Nanobody recognition of an acidic helical surface on a Treponema protein

A surface that mixes carboxylates with nonpolar side chains poses a double problem: a binder must cover the greasy groups while compensating the acids for any water it displaces. The largely helical site studied here was such a surface, on the hybrid cluster protein-associated redox disulfide domain-containing protein from Treponema.

Target sequence: MENQNDIKNQEKTEKPELTKDMLVSTLVAFYPELTEPLMLMGMHCISCFASQMETLEEAAMVHGLNADEVIEDLKDFLHQAEIQNEDK

Starting nanobody (VHH) sequence: EVQLVESGGGVVQPGGSLRLSCAASGFTFSKYGMSWVRQAPGKGPEWVSWISSFGIIKFYADSVKGRFTISRDNSKNTLYLQMNSLRPEDTALYYCATDIFNPERAESSSQGTLVTVSS

Residues were numbered sequentially along each chain, not by an antibody convention. Nothing was measured in a laboratory; structures and outcomes alike were computed.

In the starting model, the binder loop from S52 to I56 gathered around target D73, hydrogen bonding to it through the S52 side chain and through backbone groups, while S53 also bonded to target D76. Binder I56, I57 and F59 covered a nonpolar patch that included target P37, L40, M41 and F77. Binder W50 lay against target D76 and F77, and F101 against target H79.

1. The variant with S52T and F54D was predicted to bind far more weakly than the starting design. Binder S52 had hydrogen bonded to target D73, and F54 had rested on target E69, E72 and D73. No reliable pose emerged for the variant. An aspartate among these acids may have been repelled, but its effect could not be separated from the threonine's.

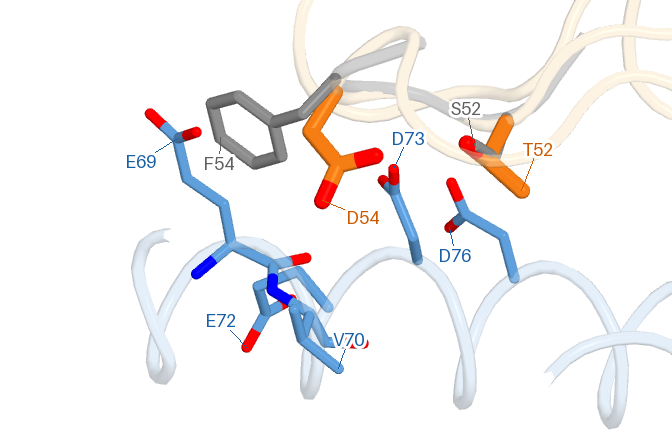
S52T and F54D are laid onto the earlier pose near target E69, E72 and D73, with old side chains gray, new ones orange and target residues blue. Each close-up shows one of several predicted models, with close polar atoms joined by dashes; the text counts only contacts that most of the models share.

2. With W50V and F59I, the nanobody was predicted to bind worse than the starting design. The aromatic residues had together covered target E36, P37, L40, D76 and F77. Their smaller replacements could not be placed with confidence, but plausibly covered less of that surface.

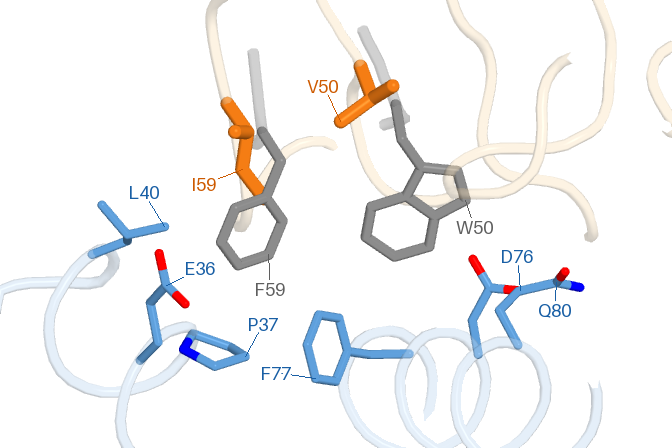
W50V and F59I are shown with target E36, P37, L40, D76 and F77.

3. Combining F54T, I100P and E107S weakened predicted binding, so the starting design was kept. Of the replaced residues, only F54 had touched the target steadily. Loss of its ring was a likely cause, although the new pose was uncertain and proline could also have reshaped the loop at position 100.

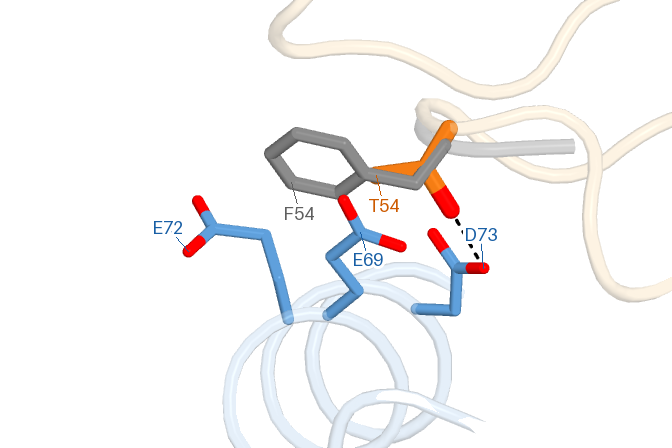
F54T is shown beside target E69, E72 and D73.

4. The variant carrying I56L and I100T was predicted to bind better and became the best design so far. Binder L56 kept the contacts with target M41, V70 and D73, but in this model lacked those with L65 and E69. T100 grazed target Q80, where isoleucine had made no steady contact, and neighbouring F101 settled against target Q80 and Q84. Either leucine's shape or this adjustment could have supplied the gain, and both substitutions were carried forward.

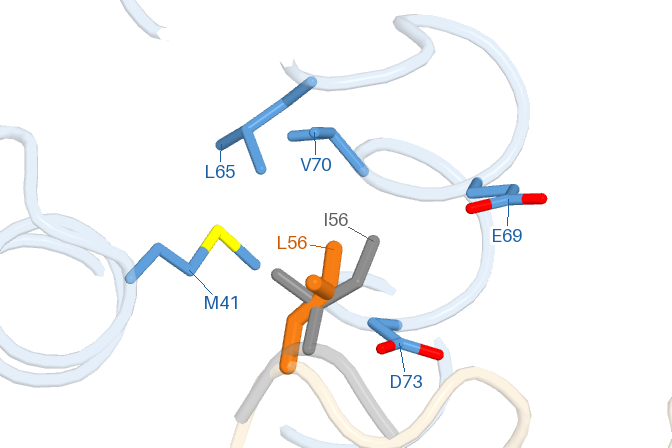
I56L is shown among target M41, L65, E69, V70 and D73.

5. S52N, T100S and F101V gave a variant predicted to bind far worse than the best design so far. The substitutions altered the serine bonded to target D73, trimmed the threonine near target Q80 and removed the ring lying on Q80 and Q84. Without a dependable pose, it was unclear which change mattered most.

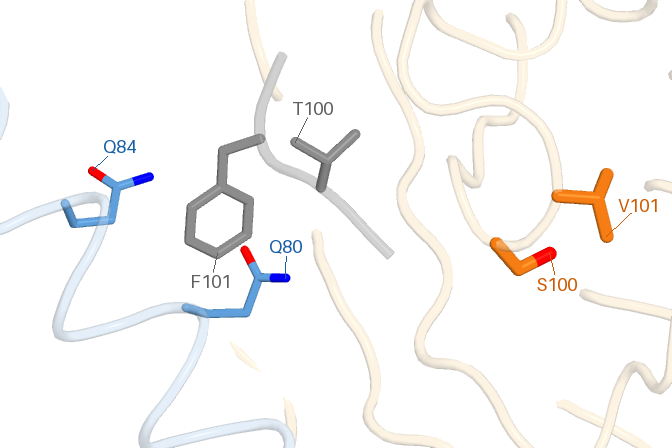
T100S and F101V are laid onto the earlier pose beside target Q80 and Q84.

6. F54G, made alone, left the nanobody predicted to bind much more weakly. Glycine had no side chain to replace the ring against target E69, E72 and D73, and the complex was no longer modelled with confidence. Lost packing was a reasonable explanation, perhaps compounded by extra flexibility in the loop around target D73.

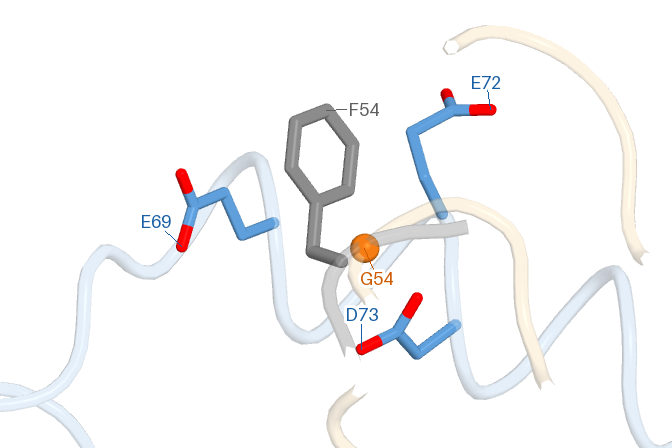
F54G is shown with target E69, E72 and D73.

7. The combination of S53R, F54R and the reversion L56I was predicted to bind far worse. Arginines might have been expected to suit an acidic helix, but these replaced the hydroxyl bonded to target D76 and the ring on target E69, E72 and D73. No trustworthy pose resulted. Positive charge apparently could not make up for those losses and the changed branching beside target M41.

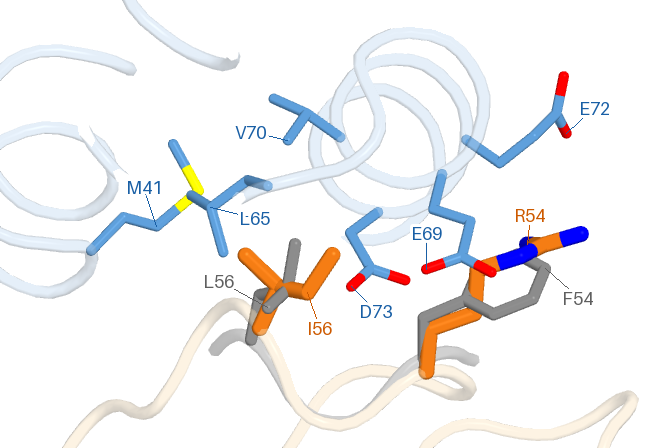
F54R and L56I are shown with target M41, E69, V70, E72 and D73.

8. With S53M, I57M and D99S, the variant was predicted to bind more weakly. Binder M53 kept the backbone hydrogen bonds and touched target E72 and D76, but lacked serine's side-chain bond to D76. M57 met the same residues as isoleucine, whereas S99 lost aspartate's bonds to target Q80. Binder G55 also lost its bond to target D73. These losses seemed to outweigh new bonds from binder G33 to target D76 and from binder N102 to target D87.

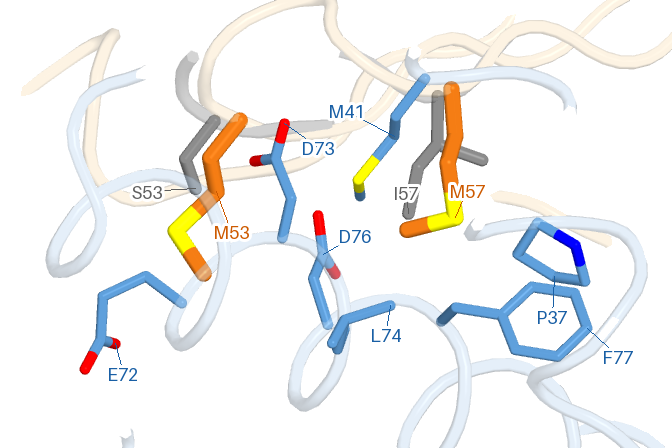
S53M and I57M are shown with target P37, M41, E72, D73, D76 and F77.

9. S53W, F54R and L56I together made predicted binding far weaker. The variant differed from variant 7 only at position 53, and it too lacked a reliable pose. Tryptophan was probably a poor substitute for a small hydroxyl beside target D76, although the shared substitutions could have accounted for both results.

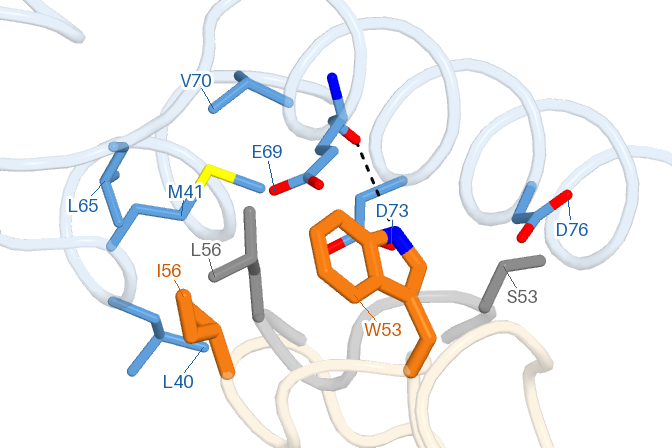
S53W and L56I are shown with target M41, E69, V70, D73 and D76.

10. The single substitution G33A produced a nanobody predicted to bind more tightly. Glycine had only brushed target D76, whereas alanine packed against it. The methyl group probably filled a small gap and may also have steadied the backbone. G33A joined I56L and I100T in the best design so far.

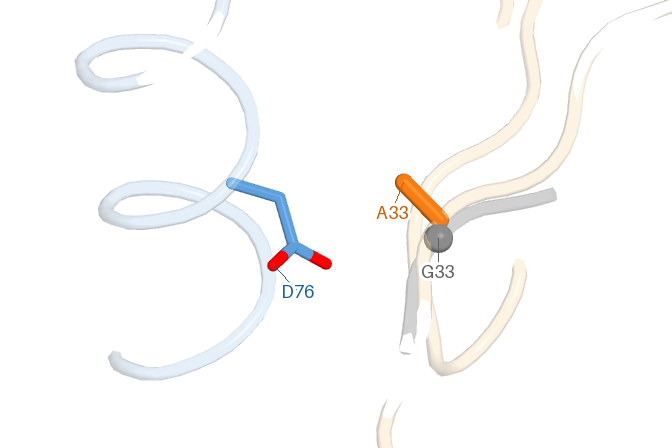
G33A is shown next to target D76.

11. With S53Y alone, that design was predicted to bind far more weakly. Tyrosine kept the backbone bonds to target D73 and D76 and lay against E72 and D76. However, serine's side-chain bond to D76 disappeared, as did the packing of binder A33 on the same residue. The ring evidently could not replace a short hydrogen bond and a close fit.

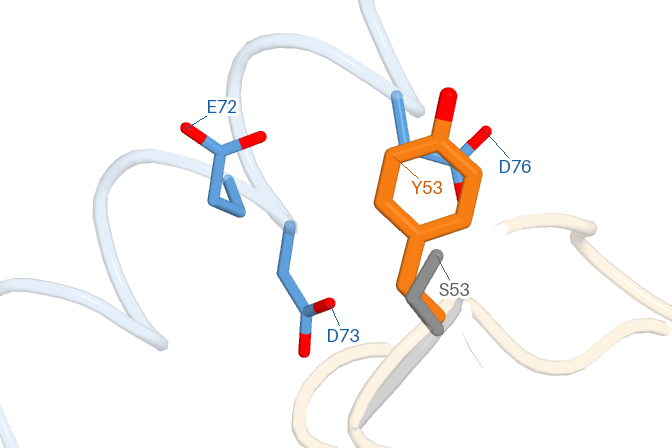
S53Y is shown with target E72, D73 and D76.

12. The variant bearing F54Y, G55N and L56V was predicted to bind far worse. Binder Y54 and N55 kept their predecessors' contacts, while the shorter V56 still touched target M41 and D73 but no longer reached E69 or V70. That loss may have contributed, as may strain from replacing a loop glycine, but the contacts did not clearly explain so large a decline.

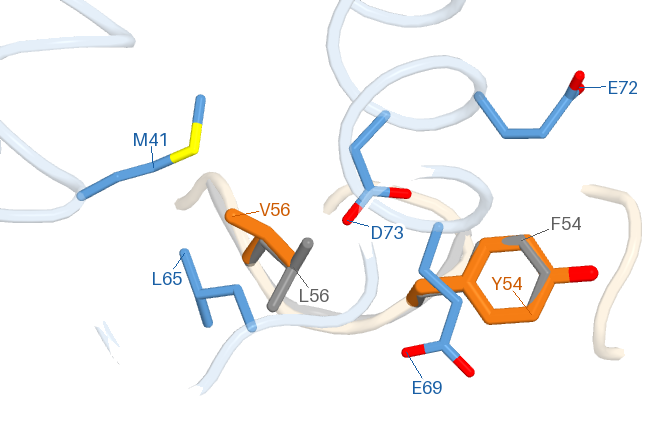
F54Y and L56V are shown near target M41, E69, E72 and D73, with the old binder laid onto the new pose.

13. Pairing S53N with L56F greatly weakened predicted binding. The serine bonded to target D76 and the leucine against target M41, E69, V70 and D73 both gave way to larger residues. Crowding was plausible, although the pose was too uncertain to show it.

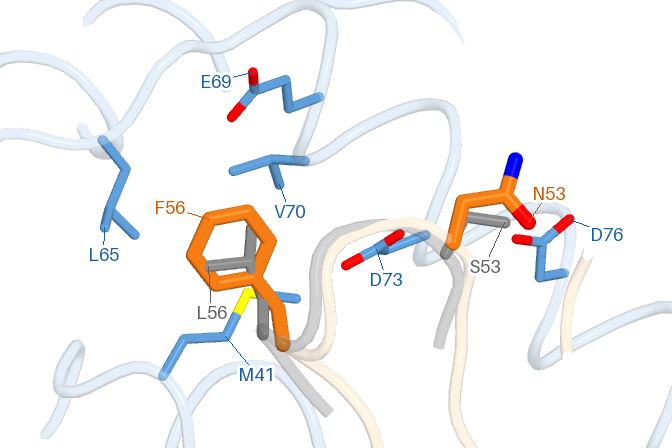
S53N and L56F are shown with target M41, E69, V70, D73 and D76.

14. S52R by itself yielded a variant predicted to bind much worse. Serine had sat against target D73 and hydrogen bonded to it; with arginine, no dependable complex was found. Although arginine can form a salt bridge with aspartate, this position probably had no room for so long a side chain.

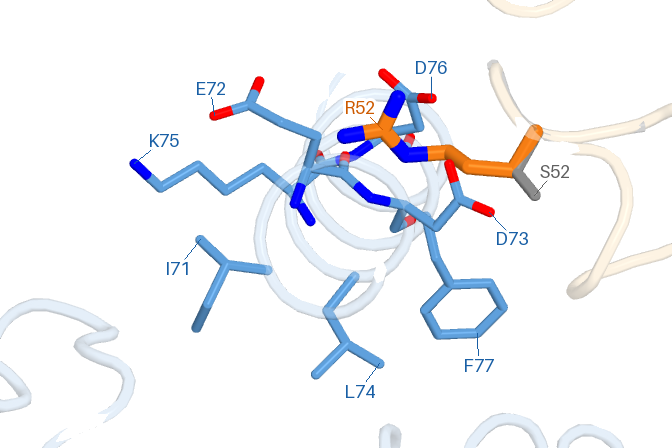
S52R is laid onto the earlier pose beside target E72, D73, D76 and F77.

15. With F54H, I57L and F101M, the nanobody was predicted to bind better. Binder H54 preserved phenylalanine's contacts and added a hydrogen bond to target E72, suggesting that a polar ring suited this acidic surface. L57 stayed on target P37 and M41 but left D73 and L74. M101 packed against target Q80 and made a backbone hydrogen bond to it, whereas F101 had most recently rested on target I83. No substitution could be credited individually, and all three passed into the best design so far.

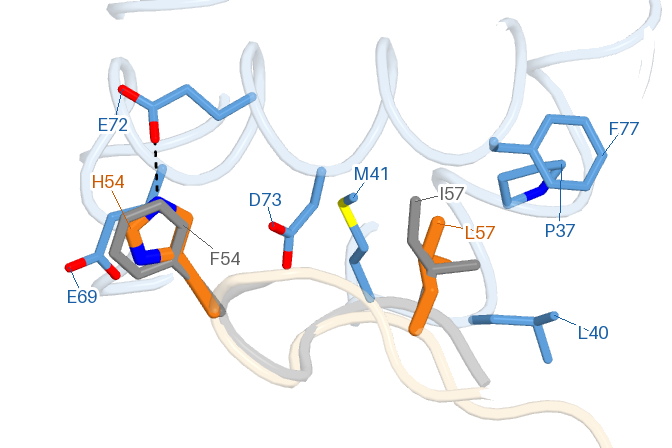
F54H and I57L are shown with target P37, M41, E69, E72 and D73.

16. The variant with S53R and L56R was predicted to bind more weakly than that design. Both arginines formed salt bridges, R53 with target D76 and R56 with target E69. Yet position 56 lost its contacts with target M41, V70 and D73, binder G55 lost its backbone bond to D73, and binder S52 no longer touched target D76. The ion pairs appeared to be worth less than the close fit they displaced.

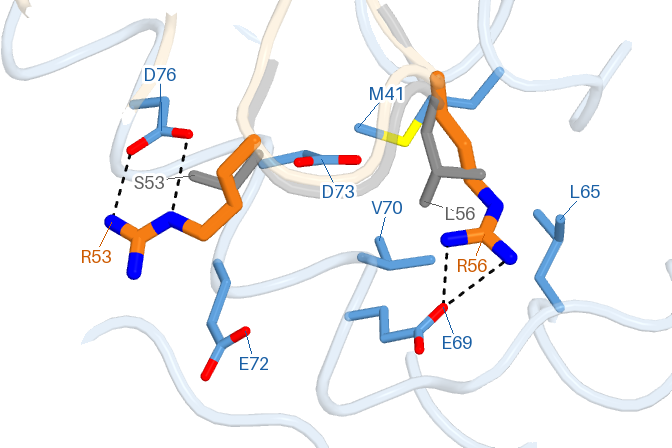
S53R and L56R are shown with target M41, L65, E69, D73 and D76.

17. N102R and R105K left predicted binding about the same, and neither was kept. Binder position 102 exchanged a glancing contact with target D87 for one with I83, while K105 lost arginine's packing on target I83. This edge of the interface seemed to matter little, unless the two effects cancelled.

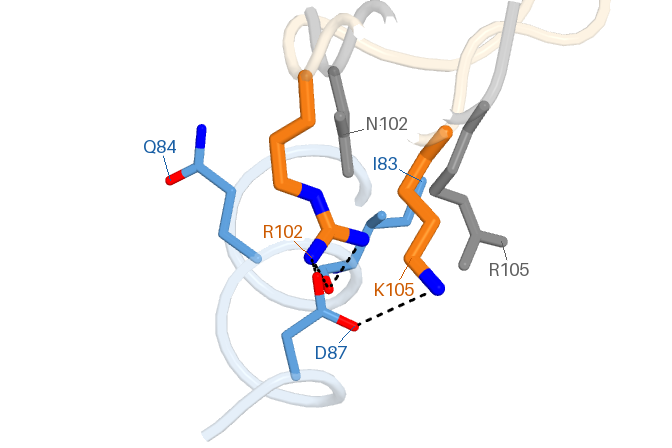
N102R and R105K are shown with target I83, Q84 and D87.

The best design overall was variant 15, which carried G33A, F54H, I56L, I57L, I100T and F101M. It had a confidently modelled interface and was predicted to bind far more tightly than the starting nanobody.

Final sequence: EVQLVESGGGVVQPGGSLRLSCAASGFTFSKYAMSWVRQAPGKGPEWVSWISSHGLLKFYADSVKGRFTISRDNSKNTLYLQMNSLRPEDTALYYCATDTMNPERAESSSQGTLVTVSS

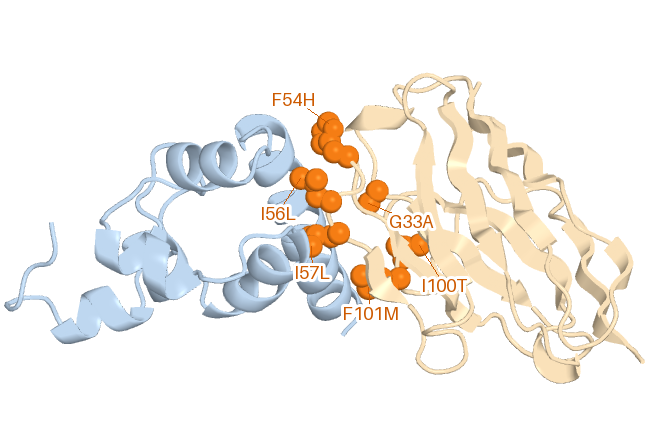
The whole final complex is shown with the target pale blue, the binder pale orange and the side chains that differ from the start as orange spheres.

The predictions favored a compact binder loop that hydrogen bonded closely to target D73 and D76, with serines at 52 and 53, glycine retained at 55 and a nearby alanine at 33. Every variant that replaced either serine fared worse, although only S52R and S53Y were tried alone. Position 54 did best with phenylalanine or histidine lying over target E69, E72 and D73; tyrosine appeared only in an unfavorable combination.

Around this polar centre, the favored design placed leucines at 56 and 57 against target P37, M41 and V70, and kept aromatic W50 and F59 over target L40, D76, F77 and Q80. Binder D99 and M101 also engaged Q80. Support for these outer positions came only from combined substitutions. The predictions argued against enlarging the serines, stripping away the ring at 54, shrinking W50 and F59 together, or putting arginine into the central loop merely to match the target's negative charge.